Designing a nanobody against a Deinococcus DUF559 domain-containing protein

The surface that the binder covers on this DUF559 domain-containing protein from Deinococcus is assembled from helices, strands and the loops between them. It mixes aromatic and other nonpolar side chains with charged ones, many of them acidic.

The target sequence, which may be one domain of the protein: MTPEEALLWRHLRGKKLGVSFRRQEPMGRYVADFVCYEQSLVIELDGSQHLNSEADRQRDADMAEHGFETLRFWNHEIRNNLSGVLERIQQTLEARGEL

The starting nanobody: EVQLVESGGGLVQPGRSLTLSCAASGFTFSEYYMGWYRQAPGKQRELVAAIYEGFPHYADSVKGRFTISRDNAKNSIYLQMNSLRPEDTALYYCAAYNFPTWTDYWGQGTQVTVSS

Folding the sequences together gives this model.
């Protein structure tokens, strides 16, 4: 688990945002950095954009077919704007849970 | 063997309601992510609603009109469909997922036709 993943996990674990997350969750051939099954949300942290863009599109499409939204953050966003990252995650969770 | 059996489809007028049922067997029902999908002629199959434990999720096109529910004692999920519209016409499938293995199980489908 990367330092950025460890940093984000400290804020997701223990239902700190009101829902359960799992880390490093196997989902078929994929391993999700973080997943919330309750709100069908996957969170992925990326350190490099160019080598992964086609694979990222395929992964996100597979997840979307099963009802999951994917939020992607750069590792530098986790390091440099953690509060903005958490706000984005919280807003997404609230929007998905609204009925 | 895993079986998912849908029922409750039919022909209804716009604005009316239907309840779909899906009876499941052959797996540990309470541990699975369950969902309803639909496929209209000439279109791709789309997610309508899903439920994990007691937490539902809905497609935007059905929010406020459809309700998914789960009864673990009866190994069943339900889809209450209110305020039906012609665009809801489709073959509706029950699905179950084991995400760690990416194993999907599907029913044969039940037809819903909304027409005047």
């Amino acid at each position: 688990m990367t330092p950025e993943e460890a940093l984000l996990w400290r804020h997701l674990r223990g239902k700190k945002l009101g829902v359960s997350f799992r880390r490093q969750e196997p989902m078929g051939r994929y391993v999700a950095d973080f997943v919330c099954y309750e709100q069908s949300l996957v969170i992925e942290l990326d350190g490099s954009q160019h080598l992964n863009s086609e694979a990222d599109r395929q992964r996100d499409a597979d997840m979307a077919e099963h009802g999951f939204e994917t939020l992607r953050f750069w590792n530098h966003e986790i390091r440099n704007n953690l509060s903005g990252v958490l706000e984005r995650i919280q807003q997404t969770l609230e929007a998905r849970g609204e009925l | 063997e895993v079986q998912l059996v849908e029922s409750g489809g039919g022909l209804v007028q716009p604005g009316r309601s239907l309840t779909l049922s899906c009876a499941a067997s052959g797996f540990t029902f309470s541990e699975y992510y369950m969902g309803w999908y639909r496929q209209a002629p000439g279109k791709q199959r789309e997610l309508v609603a899903a439920i994990y434990e007691g937490f539902p999720h809905y497609a935007d096109s059905v929010k406020g009109r459809f309700t998914i529910s789960r009864d673990n004692a009866k190994n069943s999920i339900y889809l209450q469909m209110n305020s039906l519209r012609p665009e809801d016409t489709a073959l509706y499938y029950c699905a179950a997922y084991n995400f760690p293995t990416w194993t999907d199980y599907w029913g044969q489908g039940t037809q819903v036709t909304v027409s005047s």

All structures and outcomes are computed, not measured, with each effect found by comparing how predicted interfaces score. Residues are numbered sequentially along each chain, not by an antibody scheme. Every mutation is made in the binder, on the best design so far, called the baseline. The first baseline is the starting nanobody, which has no reliable placement on the target.

1. Problem: What follows from Y52->W in CDR2 together with P100->V in CDR3? Solution: Predicted binding is reduced, and the baseline stays. One mutation enlarges a ring and the other frees the backbone from proline, but neither design docks clearly enough for contacts to explain the result.

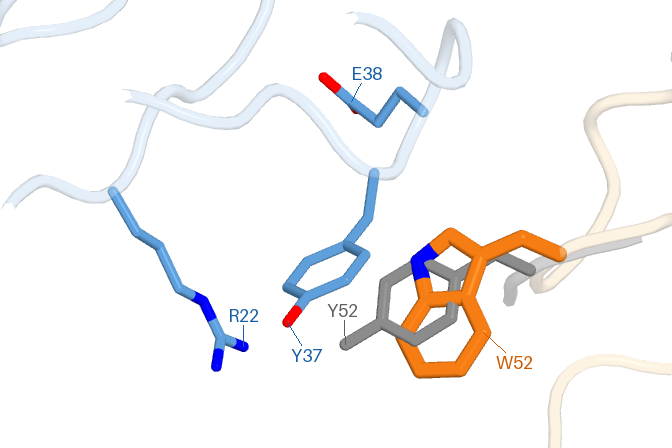
Y52->W near target R22, Y37 and E38, with the old side chain gray, the new one orange and target residues blue. In every panel, a dashed line is a polar contact in that particular model; a bond that most other predictions lack is treated as absent in the text.

2. Problem: How does the binder fare with H57->Y in CDR2 and F99->I in CDR3? Solution: The modelled interface deteriorates, so both are dropped. CDR3 trades an aromatic ring for a branched chain, but the placement remains uncertain and neither mutation can be singled out.

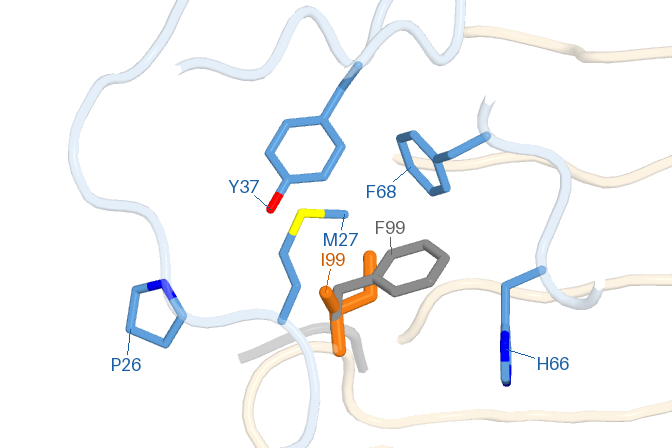
F99->I among target P26, M27, Y37, H66 and F68.

3. Problem: What if H57->Y is paired with Y97->G in CDR3? Solution: This pair is predicted to be damaging and is discarded. Glycine removes a large side chain and may loosen the loop, though there are no dependable contacts to check this against.

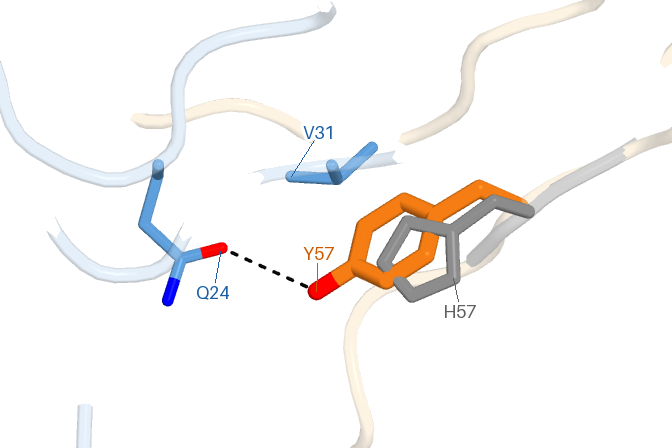
H57->Y near target Q24 and V31, with the old binder laid onto the new pose.

4. Problem: What do Y52->F and F55->H in CDR2 do alongside W102->N in CDR3? Solution: The modelled interaction gets weaker, and the baseline stands. The variant sheds a hydroxyl and makes two nonpolar positions smaller and more polar. With no settled binding mode, the cause stays open.

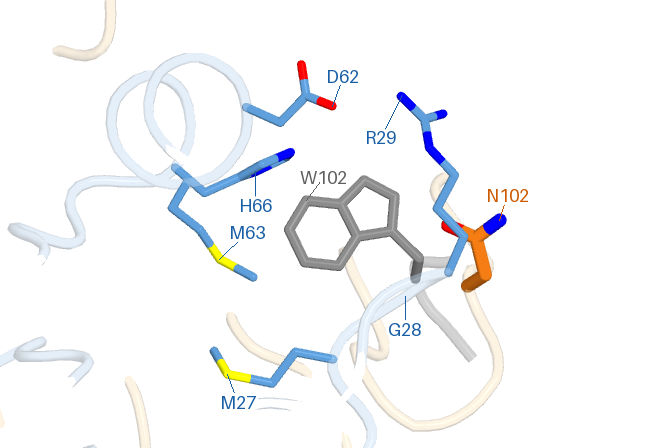
W102->N near target M27, D62, M63 and H66.

5. Problem: How does H57->Y perform with F99->L? Solution: Predicted binding is reduced, and neither is kept. Leucine preserves the hydrophobic character of position 99 without its ring, but the docking is again too uncertain to interpret.

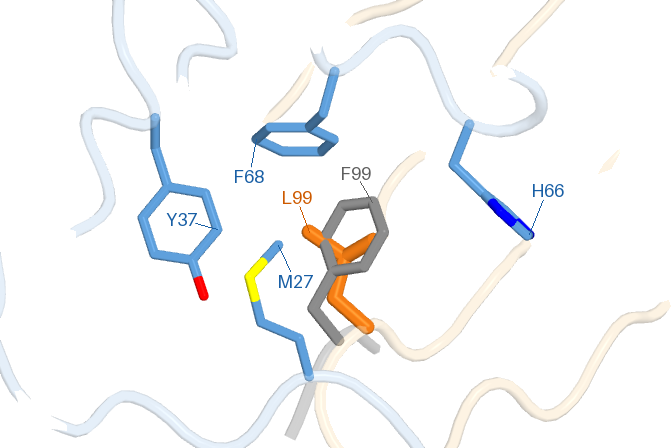
F99->L among target M27, Y37, H66 and F68.

6. Problem: What is the effect of Y33->R alone, in CDR1? Solution: The modelled interface improves, and this variant becomes the baseline. The binder now takes a definite position, with R33 hydrogen bonding to target S40 and the backbone of target Y37 while resting against target F68. Arginine's long reach and hydrogen-bonding tip probably suit this mixed polar and aromatic spot better than a rigid tyrosine ring.

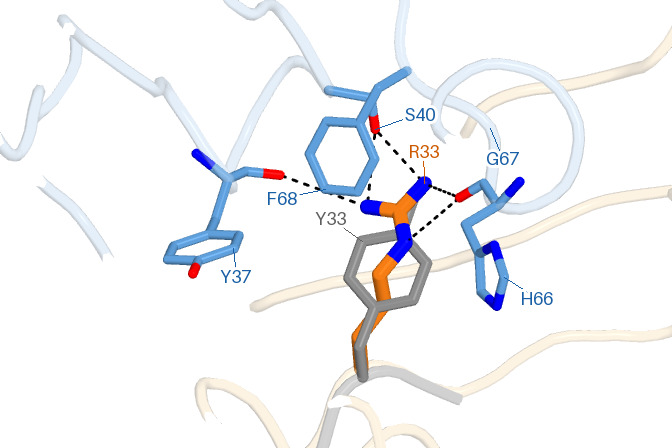
Y33->R near target Y37, S40, H66, G67 and F68.

7. Problem: With R33 in place, what does D104->H in CDR3 do? Solution: The modelled interaction gets much weaker, so D104 stays. The aspartate only grazes target H66, yet with histidine the binder loses its defined placement. So slight a contact does not explain so large a loss.

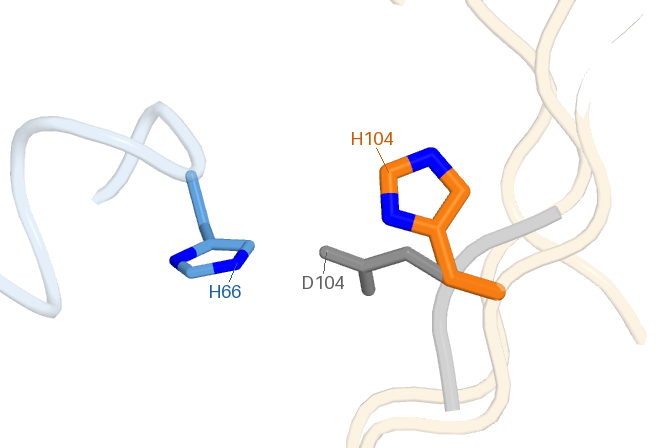
D104->H beside target H66.

8. Problem: What comes of changing all three loops with R33->T, F55->N and W102->T? Solution: The combination is predicted to be damaging and is dropped. The binder docks differently. T33 gives up the arginine's contacts for target P26 and a hydrogen bond to the target G28 backbone, while N55 loses the contact F55 makes with target E38. W102 lies against target M27, G28, M63 and H66 and hydrogen bonds to H66, whereas T102 meets only target Y37. Smaller side chains plausibly cover the site less well, but their effects cannot be separated.

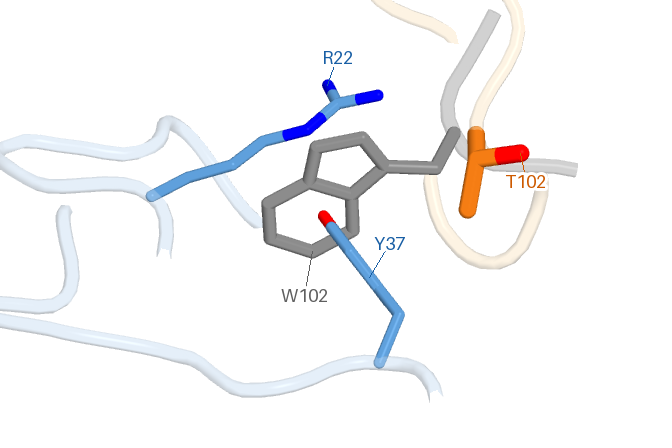
W102->T near target R22 and Y37, with the old binder laid onto the new pose.

9. Problem: What happens when D104->K reverses a charge in CDR3? Solution: Predicted binding is sharply reduced, and the baseline holds. In place of a light touch on target H66, there is no trustworthy docking at all. Since histidine also fails here, aspartate may help shape the binder's own loop, though the target contacts do not show this.

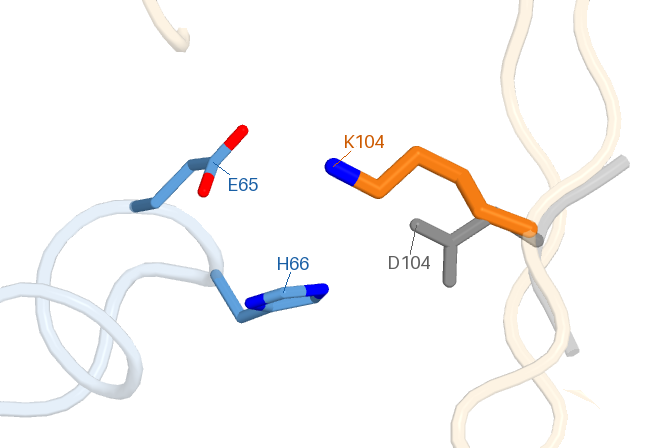
D104->K near target E65 and H66.

10. Problem: How does F55->R in CDR2 fare? Solution: The modelled interface deteriorates, so F55 is retained. Its ring lies against target E38, and although arginine could in principle pair with that acid, the variant has no reliable placement. An opposite charge nearby is apparently not enough to replace the ring.

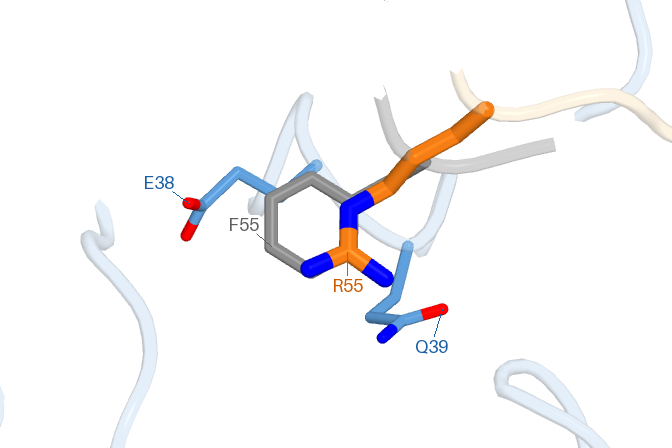
F55->R near target E38 and Q39.

11. Problem: What do G54->R and H57->L, both in CDR2, do together? Solution: Predicted binding is improved, and both enter the baseline. H57 only brushes target S40 and R96, whereas L57 sits against target G67, where the absence of a side chain lets a nonpolar group approach the backbone. Position 54 has no lasting target contact before or after. Leucine is thus the more visible explanation, but no variant isolates it.

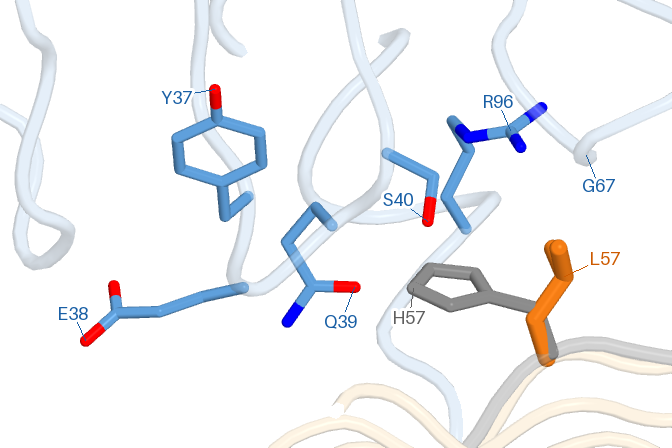
H57->L near target S40, G67 and R96.

12. Problem: What results from combining Y97->G and F99->I in CDR3? Solution: The pair is predicted to be severely damaging and is discarded. In the baseline, Y97 leans on target H66, and F99 nestles among target M27, Y37, H66 and F68. The variant cannot be placed with confidence, suggesting that removing both rings leaves this largely nonpolar patch poorly filled.

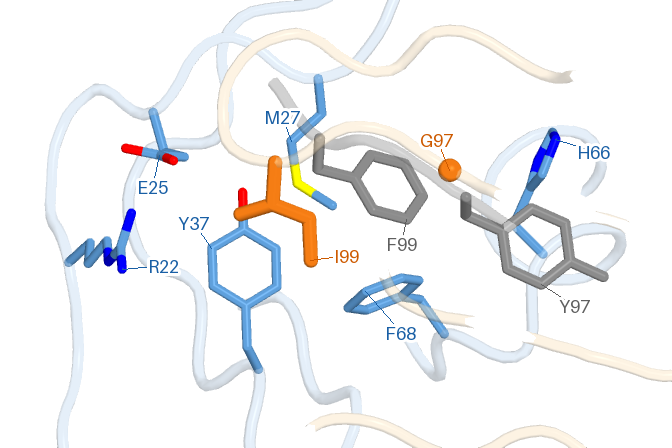
F99->I and Y97->G near target M27, Y37, H66 and F68.

13. Problem: How does CDR3 respond to Y97->I, N98->R and P100->S? Solution: The modelled interaction gets stronger, and all three are carried forward. I97 still meets target H66, so that contact does not require a ring, and position 98 has no steady partner either way. S100 loses proline's contact with target P26 but keeps the backbone hydrogen bond to target G28. Elsewhere, target H66 gains packing from binder R33 and a hydrogen bond from binder framework Y37. Those two binder residues lose their bonds to target S40 and the target E65 backbone, respectively, and binder W102 leaves target G28. A closer fit around H66 may account for the gain, which belongs to the set as a whole.

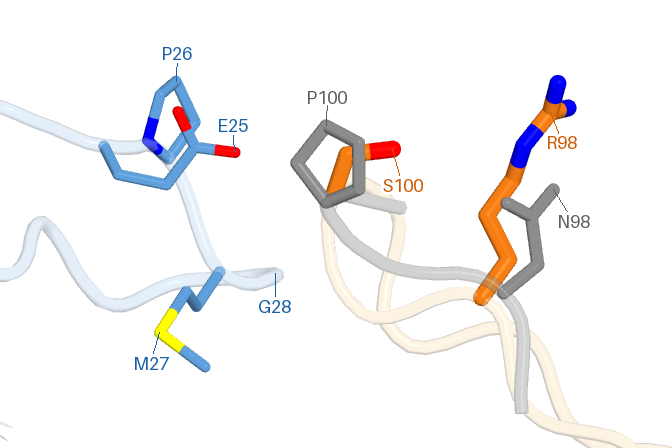
P100->S and N98->R near target E25, P26, M27 and G28.

14. Problem: What does F55->K do in CDR2? Solution: Predicted binding is reduced, leaving the baseline as it is. Lysine still lies against target E38, and binder E53 even ceases to sit close to that like charge, so the contacts do not explain the loss. Taken with the arginine variant, it hints that a flat nonpolar ring fits here better than a flexible cation.

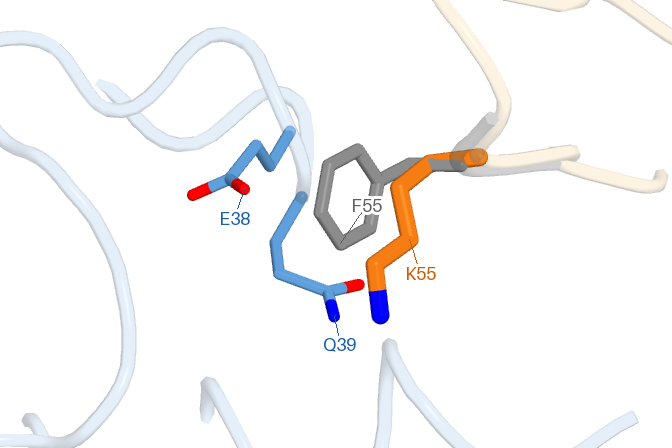
F55->K near target E38 and Q39.

15. Problem: What is the outcome of F55->Y with F99->T? Solution: The modelled interface deteriorates greatly, and neither is kept. Baseline F55 contacts target E38, while F99 fills the patch of target M27, Y37, H66 and F68 and shares a backbone hydrogen bond with target G28. The variant has no dependable binding mode. Small, polar threonine seems a poor filler for that patch, though the added hydroxyl at 55 may contribute.

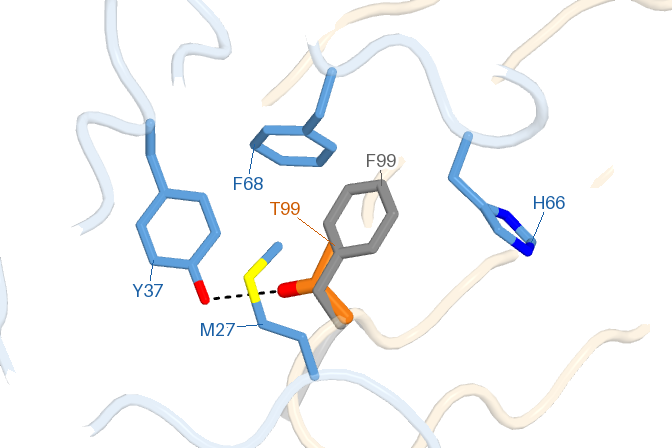
F99->T among target M27, Y37, H66 and F68.

16. Problem: How does Y52->Q in CDR2 perform? Solution: The modelled interaction gets weaker, so Y52 remains. Tyrosine spans target Y37 and E38, but glutamine reaches only Y37. Binder R33 also regains its bond to target S40 and loses its packing on target H66. Tyrosine's particular shape probably helps seat this part of the interface.

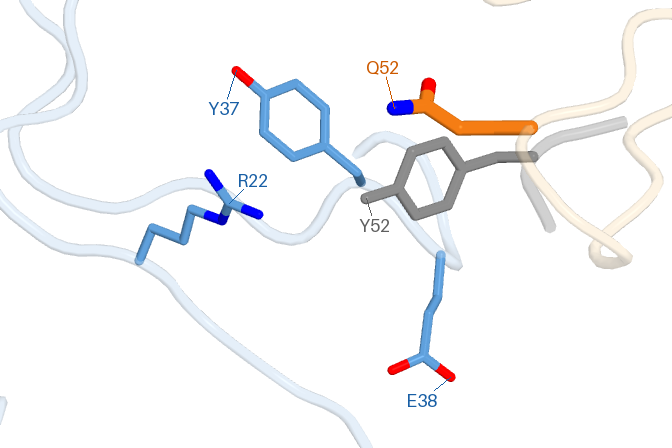
Y52->Q near target R22, Y37 and E38.

17. Problem: What happens when S100->E adds an acid to CDR3? Solution: The mutation is predicted to be advantageous and joins the baseline. E100 keeps the backbone hydrogen bond to target G28, forms a salt bridge with target R22 and rests against target Y37. Binder Y52 gains a hydrogen bond to R22 as well. These additions appear to outweigh the cost of approaching the like-charged target E25.

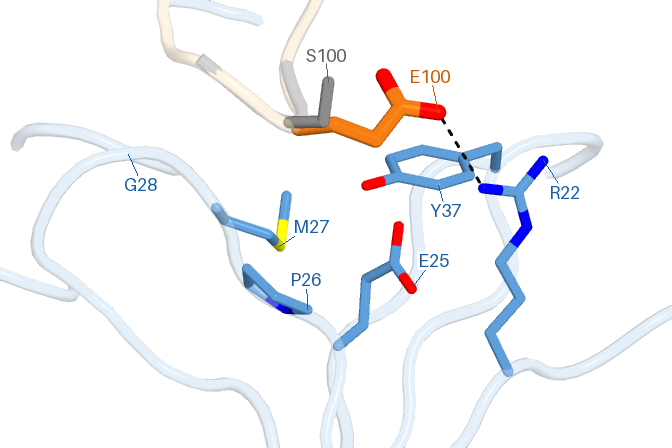
S100->E near target R22, E25, G28 and Y37.

18. Problem: What follows from F55->D, I97->L and F99->Y together? Solution: Predicted binding is greatly reduced, and the baseline stands. No reliable placement survives, so the contacts of F55 with target E38, I97 with target H66 and F99 with its nonpolar patch can no longer be traced. Aspartate may repel E38, and a hydroxyl may fit the patch badly, but no single mutation can be blamed.

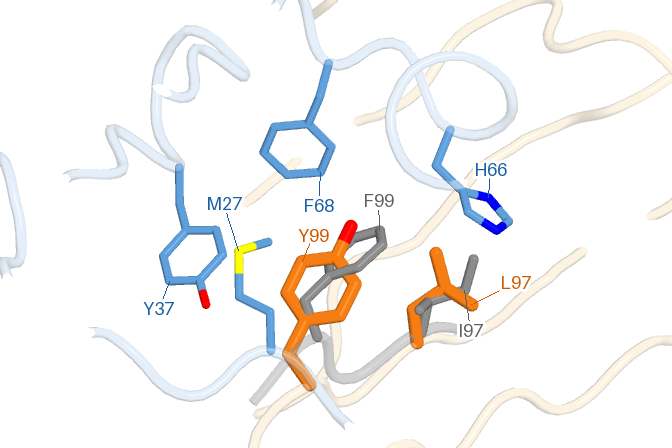
F99->Y and I97->L near target M27, Y37, H66 and F68, with the variant laid onto the earlier design's pose.

The best design overall is variant 17, which carries Y33->R, G54->R, H57->L, Y97->I, N98->R and P100->E, the last by way of serine. Its interface is modelled with confidence, and predicted binding is greatly improved over the start.

Its sequence: EVQLVESGGGLVQPGRSLTLSCAASGFTFSEYRMGWYRQAPGKQRELVAAIYERFPLYADSVKGRFTISRDNAKNSIYLQMNSLRPEDTALYYCAAIRFETWTDYWGQGTQVTVSS

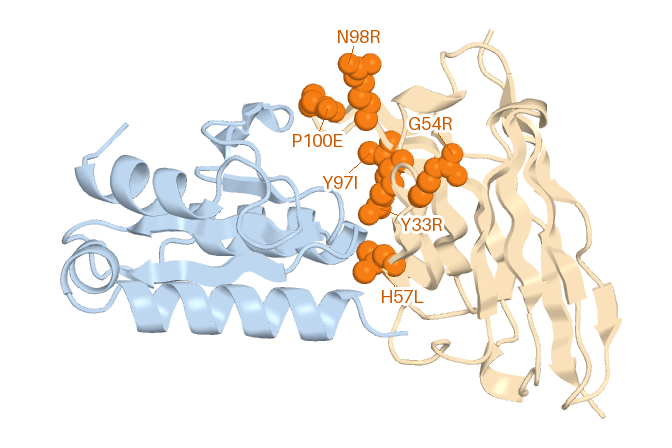
The whole final complex, with the target pale blue, the binder pale orange and side chains that differ from the start as orange spheres.

The predictions favor a binder that covers the patch around target M27 and H66 with large nonpolar side chains. Binder F99 sits among target M27, Y37, H66 and F68, W102 covers target M27, D62, M63 and H66, and isoleucine suffices at 97. They also favor arginine at 33, which in the final model lies against target H66 and hydrogen bonds to its backbone. The framework takes part too, though untested by mutation: binder Y37 hydrogen bonds to target H66, and binder R45 pairs with target E65.

Around that core, the models prefer glutamate at 100 for target R22, with the backbones of binder 99 and 100 bonded to target G28. In CDR2 they favor tyrosine at 52 and phenylalanine at 55 against target E38, along with leucine at 57 over target G67, tested only together with R54. They argue against a positive charge at 55, glutamine at 52, and replacing D104 despite its faint contact. F99 and W102 are also best left alone, since every variant that changes either has reduced predicted binding, although always in company with other mutations.